Target, a UPF0033 domain-containing protein: MKVEVCEVGLGRYKLEILGLPCPYPTLYTIKTLEEIREGEVLEVIFDNQPSTKTIQEAVIKRGHEVLSVERLNEALWRIVIKKTSPRK

Starting design, a 92-residue minibinder: SGFFDFFEAFMQFFEIVRNGQKINDEQLYKFVKKIVDAFFENTDSKNKDKILKKIAKKAEKFVKKVKKVDDEQADEAFIEFFEDVLDIILDN

The predicted pose of the binder on its target:
């Protein structure tokens, strides 16, 4: 299992969540989005298929923008998120 | 940092619930107090009590719900609970 965050460009971060079931990929995505600044971009890479739905629902509910959803291969998905919500 | 402390406390609470252990009033209080202390150390006691009651209410709702649902619904309930607590923190 692996949970790792790294900066991959100016204001662009990559979160990898591998070998973990729901709800872990969604919880780590929410946590990481709180730690980055408005306007920054987070790439979330994970290997848990049900999390494709729960991540999107959670980030949209929180006011962020889903820029893309992509299946990278048989085992991996990528969701790209822009942090766009100031706190209410 | 307070947010890191919150996330760690939340994950510890999740592990207890996921492993099917009973949550007594003392454990629930310790969990909620740890969250309030992490974020509201400099907040007066009246406002702390108000926030503590809001979070405790969400925790009680979550514990009751996970007893009634299957594993998939429990995961969704846990995400909802995490978001509910986070919203209380951000609103205060």
């Amino acid at each position: 299992m692996k949970v790792e965050v790294c900066e991959v460009g100016l204001g662009r971060y990559k979160l990898e969540i591998l070998g973990l079931p729901c709800p872990y990929p969604t919880l780590y995505t929410i946590k990481t989005l709180e730690e980055i600044r408005e306007g920054e971009v987070l790439e979330v890479i994970f290997d848990n298929q049900p999390s494709t739905k729960t991540i999107q629902e959670a980030v949209i509910k929180r006011g962020h923008e889903v820029l893309s959803v992509e299946r990278l291969n048989e085992a991996l998905w990528r969701i790209v998120i822009k942090k766009t919500s100031p706190r209410k | 940092s307070g947010f890191f402390d919150f996330f760690e406390a939340f994950m510890q609470f999740f592990e207890i619930v996921r492993n099917g252990q009973k949550i007594n009033d003392e454990q629930l209080y310790k969990f909620v107090k740890k969250i309030v202390d992490a974020f509201f150390e400099n907040t007066d006691s009246k406002n702390k009590d108000k926030i503590l009651k809001k979070i405790a209410k969400k925790a009680e709702k979550f514990v009751k719900k996970v007893k009634k649902v299957d594993d998939e619904q429990a995961d969704e309930a846990f995400i909802e609970f995490f978001e509910d607590v986070l919203d209380i923190i951000l609103d205060n």

The site is mostly helical. Target Cys22, Pro23, Tyr24, Thr26, Leu27, Tyr28 and Ile30 form a largely nonpolar patch, bordered by the charged Lys31, Glu34, Glu35, Lys61 and Arg62. The binder lays helices 1 and 4 across it. Every substitution below is in the binder, and each variant is compared with the template, meaning the best design so far. All structures and outcomes come from comparing computed models, so none is a measurement.

The first variant combines p.Phe10Tyr, p.Phe14Leu, p.Phe78Leu and p.Ile79Leu. Phe10 has no steady partner on the target, while Phe14 covers target Pro23 and Tyr24, Phe78 meets target Leu27, and Ile79 meets target Pro23 and Thr26. Predicted binding is much weaker, and no reliable pose emerges. Reshaping three central side chains at once probably spoils the nonpolar fit.

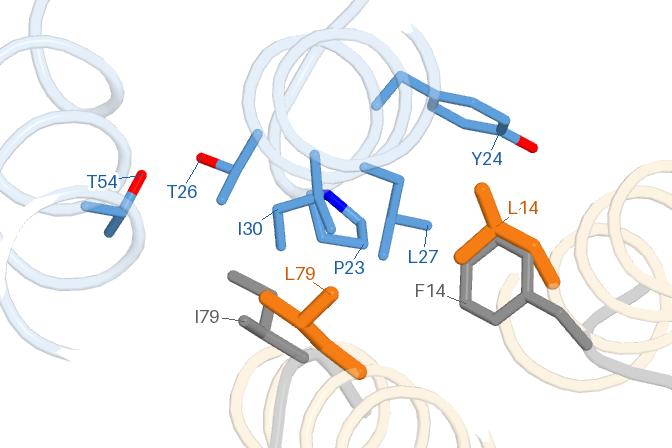
Binder p.Ile79Leu and p.Phe14Leu are overlaid on the template pose (old side chains gray, new orange), with target Pro23, Tyr24, Thr26 and Leu27 in blue. Here and below, any dashes link polar atoms that lie close in one sampled model; only those that persist from model to model count as bonds in the text.

Next come p.Phe3Gln, p.Phe7Leu, p.Phe14Leu and p.Asp75Gly. On helix 1, Phe3 lies against target Lys31, Glu34 and Glu35, and Phe7 against target Leu27, Tyr28 and Lys31. Phe14 and Asp75 both touch target Pro23. The result is far weaker predicted binding, with the binder's placement uncertain. Losing three aromatic rings may leave too little surface to bury.

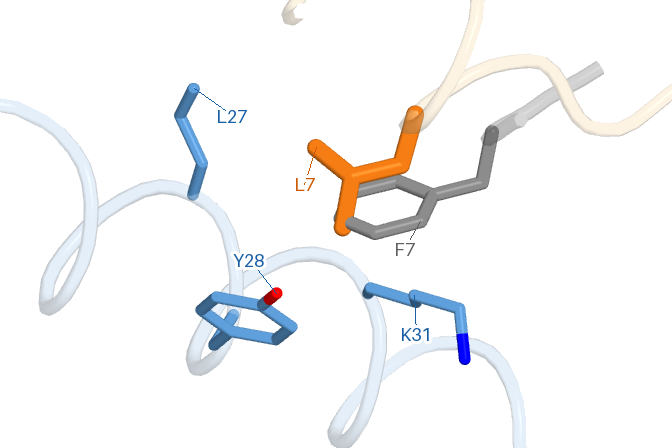
Binder p.Phe7Leu is shown beside target Leu27, Tyr28 and Lys31.

With p.Phe14Ser, p.Phe82Tyr and p.Glu83Lys, the ring over target Pro23 changes along with two helix 4 residues. Phe82 rests on target Leu27 and Ile30, and Glu83 touches target Ile30 and pairs with target Lys61. Predicted binding is much weaker. The pose is unresolved, but placing lysine opposite a lysine is one plausible cost.

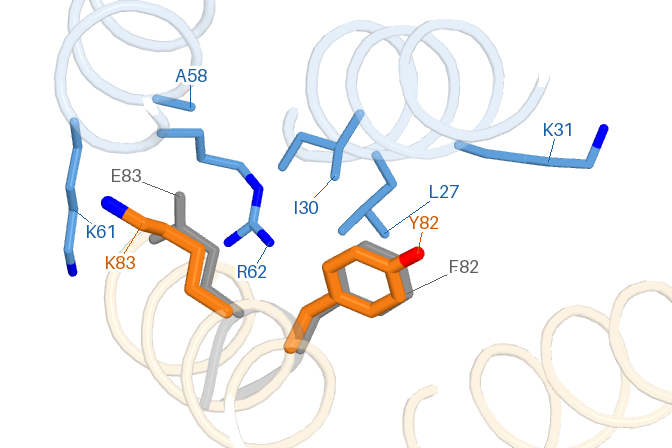
Binder p.Glu83Lys and p.Phe82Tyr are overlaid on the template pose near target Leu27, Ile30 and Lys61.

Another variant carries p.Phe14Asp, p.Glu83Gln and p.Leu90Phe, affecting contacts with target Pro23 and Tyr24, Ile30 and Lys61, and Arg87, respectively. It is predicted to bind more weakly. Asp14 only grazes target Tyr24, Gln83 keeps target Ile30 without the salt bridge, and Phe90 hardly reaches target Glu34. Binder Met11 also loses target Leu27, and binder Glu15 its hydrogen bond to target Tyr24, suggesting that helix 1 loosens.

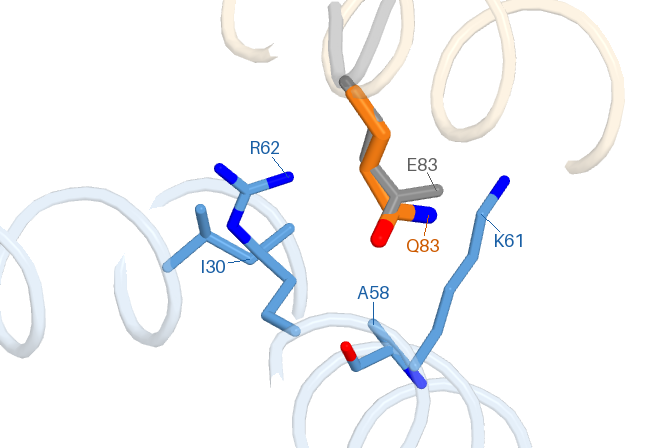
Binder p.Glu83Gln is shown with target Ile30, Ala58, Lys61 and Arg62.

The pair p.Phe78Arg and p.Ile79Lys replaces helix 4 neighbours that together cover target Pro23, Thor26 and Leu27. Predicted binding weakens sharply, leaving no dependable pose. The likely problem is that burying charges on this nonpolar surface strips them of water without supplying a partner.

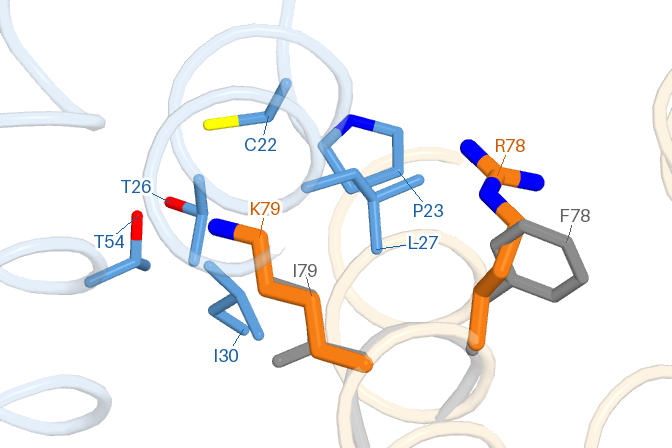
Binder p.Ile79Lys and p.Phe78Arg are overlaid on the template pose by target Pro23, Thr26 and Leu27.

Now take p.Phe3Arg, p.Met11Val, p.Glu15Phe and p.Glu83Tyr. Met11 sits on target Tyr24 and Leu27, Glu15 hydrogen-bonds to that tyrosine, and Phe3 and Glu83 meet the charged border. Binding is predicted to be much weaker, with no clear docking position. Removing both a hydrogen bond and a salt bridge could contribute.

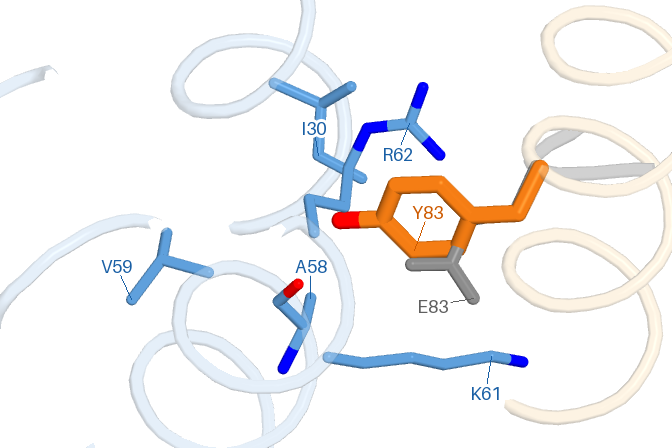
Binder p.Glu83Tyr is overlaid on the template pose near target Ile30, Lys61 and Arg62.

In p.Phe7Gly with p.Leu90Tyr, the original residues contact target Leu27, Tyr28 and Lys31, and target Arg87, respectively. Predicted binding is weaker. Gly7 merely brushes target Tyr28, while binder Phe3 loses target Glu34 and binder Met11 loses target Leu27. Some compensation may come from Tyr90, which meets target Glu34 and Arg87 and makes a backbone hydrogen bond with target Lys88, and from binder Phe6 reaching target Lys31.

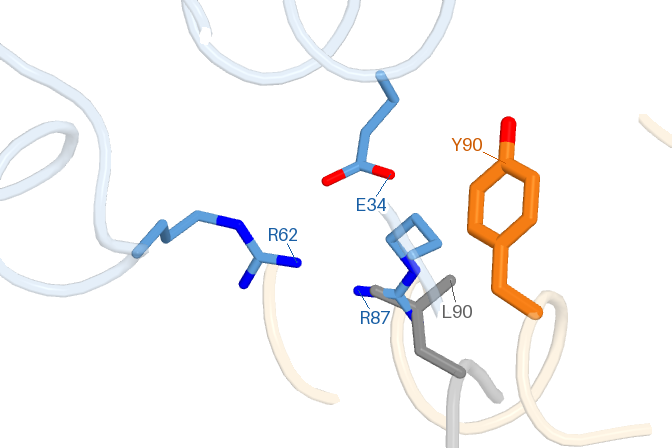
Binder p.Leu90Tyr is shown with target Glu34, Arg62 and Arg87.

The next set is p.Phe10Arg, p.Arg18Ser, p.Phe82Ile and p.Glu83Trp. Phe10 lacks a steady contact, Arg18 skims target Pro21 through Tyr24, and the other two share target Ile30. This gives far weaker predicted binding and an uncertain pose. Helix 4 gives up the Phe82 ring and an ion pair, though neither can be singled out.

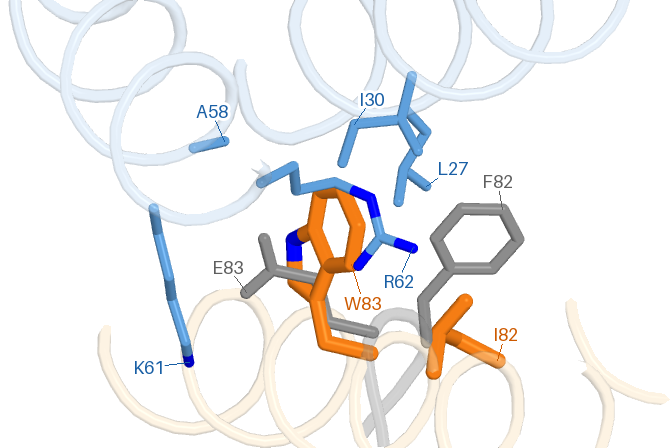
Binder p.Glu83Trp and p.Phe82Ile are overlaid on the template pose by target Leu27, Ile30 and Lys61.

Then p.Phe3Lys, p.Phe7Tyr, p.Ile79Thr and p.Glu83Met alter both rings on target Lys31, the isoleucine on target Pro23 and Thr26, and the partner of target Lys61. Predicted binding is again much weaker, and the binder cannot be placed reliably. Added polarity in the centre and a missing acid at the edge are plausible causes.

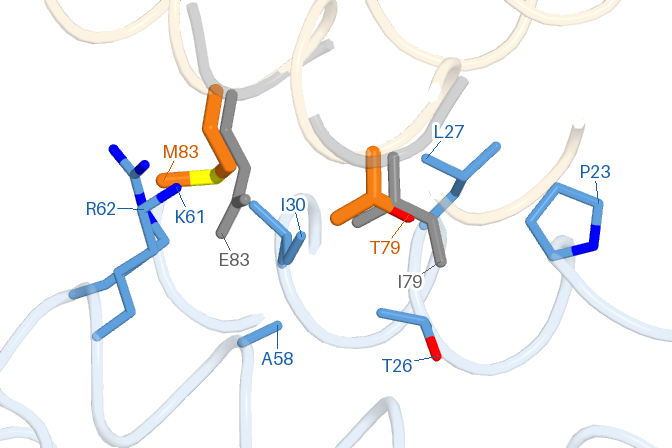
Binder p.Glu83Met and p.Ile79Thr are overlaid on the template pose near target Pro23, Thr26, Ile30 and Lys61.

Three tryptophans arrive with p.Phe3Trp, p.Phe7Trp and p.Asp75Trp. The phenylalanines share target Lys31, and Asp75 lies against target Cys22 and Pro23. The prediction is much weaker binding, without a settled pose. The larger rings may keep the helices from seating closely.

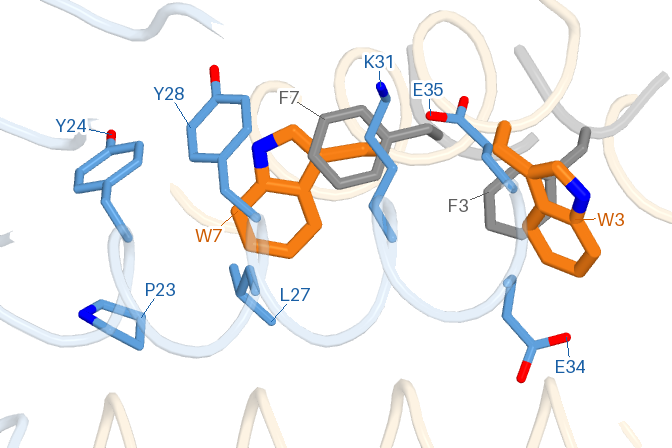
Binder p.Phe7Trp and p.Phe3Trp are overlaid on the template pose by target Leu27, Tyr28, Lys31 and Glu35.

Consider p.Arg18Val, p.Glu83Lys, p.Asp87Gln and p.Leu90Trp. Arg18 lightly touches the target around Cys22, the two acids pair with target Lys61 and Arg62, and Leu90 meets target Arg87. Predicted binding is far weaker. There is no trustworthy pose, but removing both acids and adding a lysine probably suits this basic edge poorly.

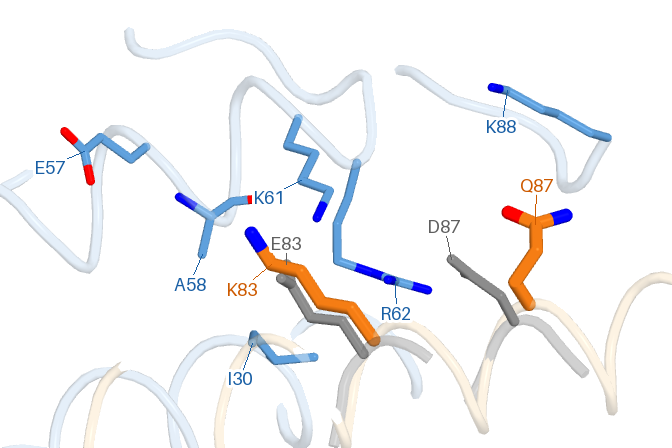
Binder p.Glu83Lys and p.Asp87Gln are overlaid on the template pose opposite target Lys61 and Arg62.

Among p.Phe3Met, p.Phe4Asp and p.Gly20Asn, only the first replaces a residue with steady contacts, those to target Lys31, Glu34 and Glu35. Predicted binding is stronger, and all three enter the template. Met3 lies on target Glu35, and Asp4 forms a salt bridge with target Lys31 despite sitting near that glutamate. Asn20, in a loop, has no steady target contact. The new ion pair is an appealing explanation, but it is not tested alone.

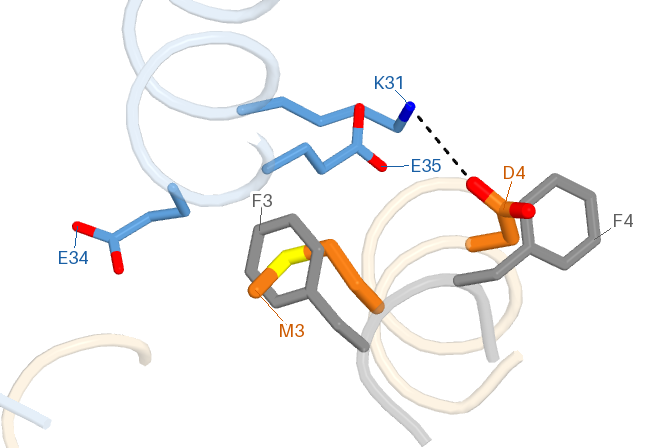
Binder p.Phe3Met and p.Phe4Asp are shown with target Lys31, Glu34 and Glu35.

On that template come p.Phe14Tyr, p.Asp70Ser, p.Asp75Ala and p.Leu90Lys. Phe14 and Asp75 share target Pro23, Leu90 touches target Arg87, and loop residue Asp70 has no steady partner. The variant is predicted to bind more strongly, so all four are kept. Tyr14 and Ala75 preserve the earlier packing, while Lys90 forms a salt bridge with target Glu34, albeit close to target Arg62. Binder Met3 gains target Lys31 and binder Ile79 gains target Leu27, while binder Arg18 loses a hydrogen bond to the target's Cys22 backbone. Both the added ion pair and the removal of a charge beside target Pro23 may help.

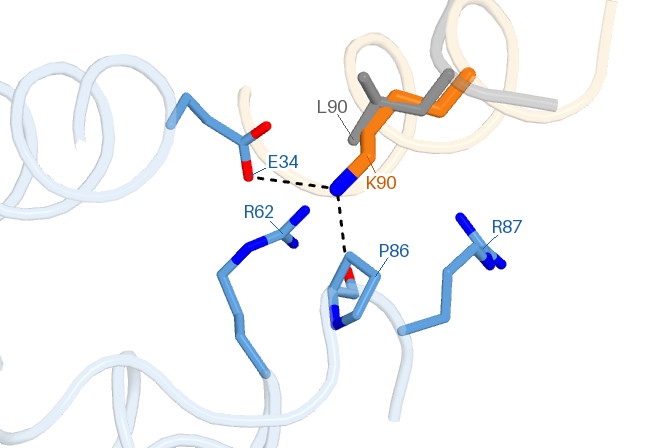
Binder p.Leu90Lys is shown with target Glu34, Arg62 and Arg87.

Next, p.Asp4Glu lengthens the acid paired with target Lys31, and p.Phe82Tyr adds a hydroxyl to the ring on target Leu27 and Ile30. Predicted binding is much weaker. Glu4 has no steady contact, Tyr82 keeps only target Leu27, and binder Met3 loses its packing. Even conservative changes can apparently upset a fit that depends on reach and nonpolar burial.

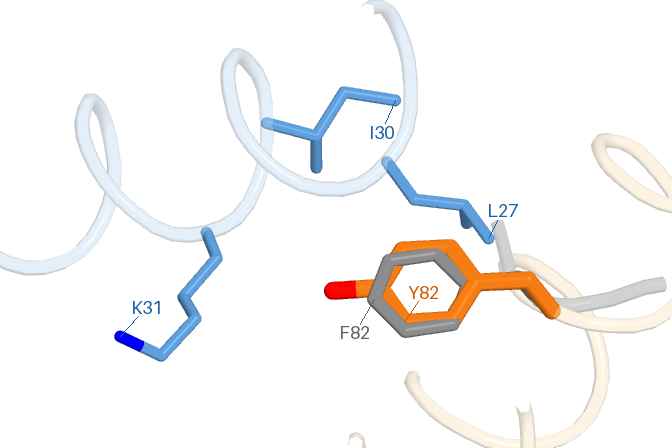
Binder p.Phe82Tyr is shown beside target Leu27, Ile30 and Lys31.

The substitutions p.Phe7Arg and p.Ile79Ala change residues that reach target Leu27 from helices 1 and 4. Far weaker predicted binding follows, with no convincing pose. A charge on one helix and a cavity on the other would be expected to undermine the central packing.

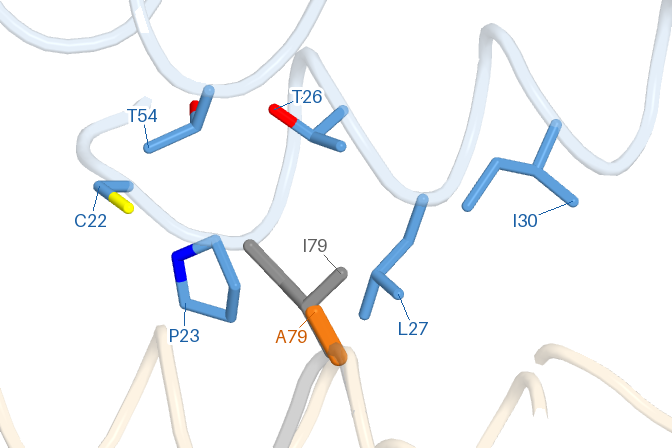
Binder p.Ile79Ala is overlaid on the template pose near target Pro23, Thr26 and Leu27.

The same two partners of target Leu27 change in p.Phe7Tyr and p.Ile79Trp. Predicted binding is much weaker here too. Yet Tyr7 touches target Leu27, Ile30 and Lys31 and hydrogen-bonds to target Glu34, and Trp79 adds target Ile30. Meanwhile, position 7 leaves target Tyr28 and binder Met3 loses its contacts. The extra bulk may shift the binder, so new contacts need not mean a better fit.

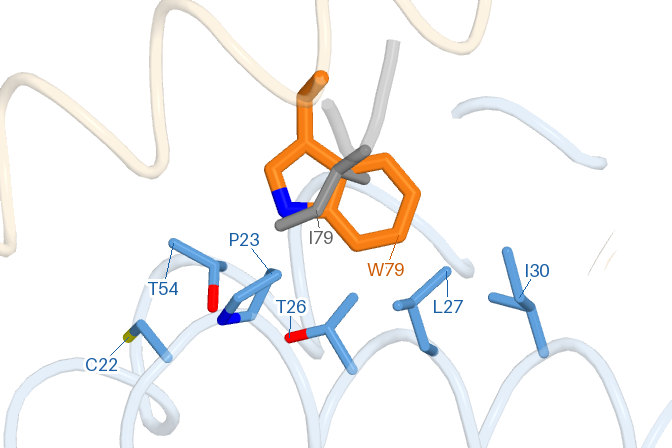
Binder p.Ile79Trp is shown with target Pro23, Thr26, Leu27 and Ile30.

On helix 4, p.Glu76Leu and p.Ile89Val replace a glutamate that just reaches target Thr54 and an isoleucine without steady target contact. Predicted binding is stronger, and both carry forward. Leu76 only brushes target Cys22 and Thr54, and Val89 gains no partner, so the contacts do not explain the improvement.

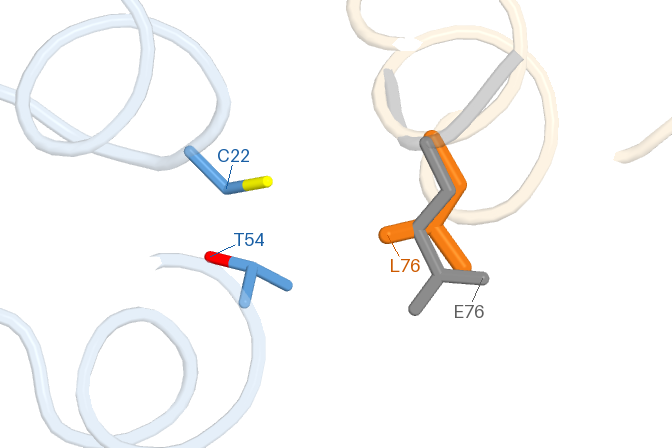
Binder p.Glu76Leu is shown near target Cys22 and Thr54.

With p.Tyr14Phe and p.Glu83Asp, the ring on target Pro23 and Tyr24 reverts, and the acid touching target Ile30, Lys61 and Arg62 shortens. Binding is predicted to be weaker. Phe14 keeps its partners, and Asp83 keeps both salt bridges but leans on target Arg62, as binder Leu86 now does, instead of target Ile30. The cost could lie in that lost packing or in the missing hydroxyl.

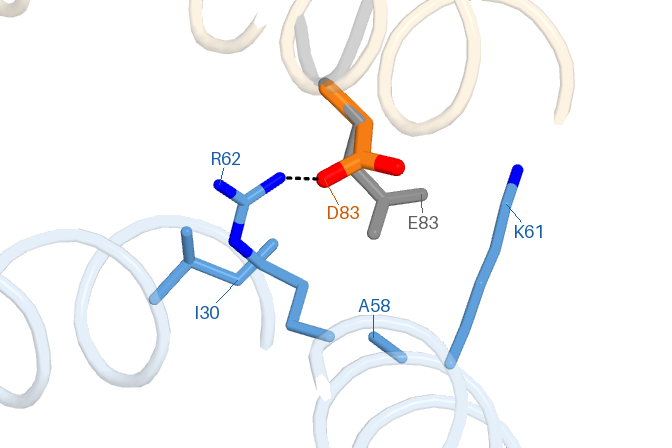
Binder p.Glu83Asp is shown with target Ile30, Lys61 and Arg62.

The best design carries p.Phe3Met, p.Phe4Asp, p.Phe14Tyr, p.Gly20Asn, p.Asp70Ser, p.Asp75Ala, p.Glu76Leu, p.Ile89Val and p.Leu90Lys. Its predicted binding is much stronger than the starting design's, and its interface is modelled with confidence.

Its sequence is: SGMDDFFEAFMQFYEIVRNNQKINDEQLYKFVKKIVDAFFENTDSKNKDKILKKIAKKAEKFVKKVKKVSDEQAALAFIEFFEDVLDIVKDN

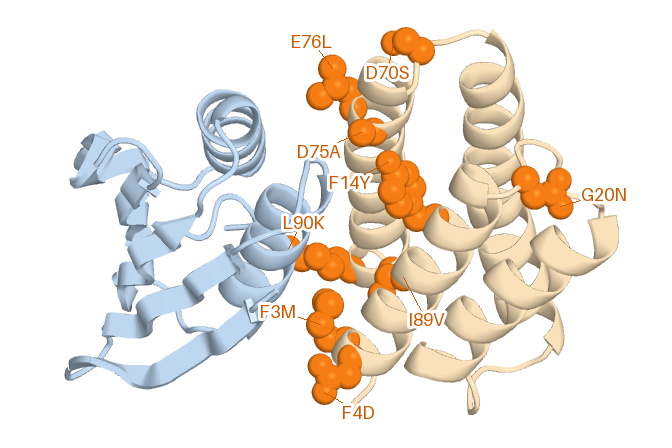
The whole complex has the target in pale blue and the binder in pale orange, with side chains that differ from the start as orange spheres.

For this target, the predictions favor a closely fitted nonpolar centre. Binder Phe7, Met11, Phe78, Ile79 and Phe82 cover the surface around target Leu27, an aromatic residue at binder position 14 covers target Pro23 and Tyr24, and a small Ala75 fits beside target Cys22. Around that centre they favor complementary partners: binder Asp4 for target Lys31, with binder Met3 packing alongside, binder Glu83 and Asp87 for target Lys61 and Arg62, binder Lys90 for target Glu34, and binder Glu15 for target Tyr24. Since every variant changes several residues, these individual preferences are inferences. On that basis, avoid charges, cavities or extra bulk in the centre, hydroxyls at binder positions 7 and 82, and removing, reversing or changing the reach of the acids that face the target's basic residues.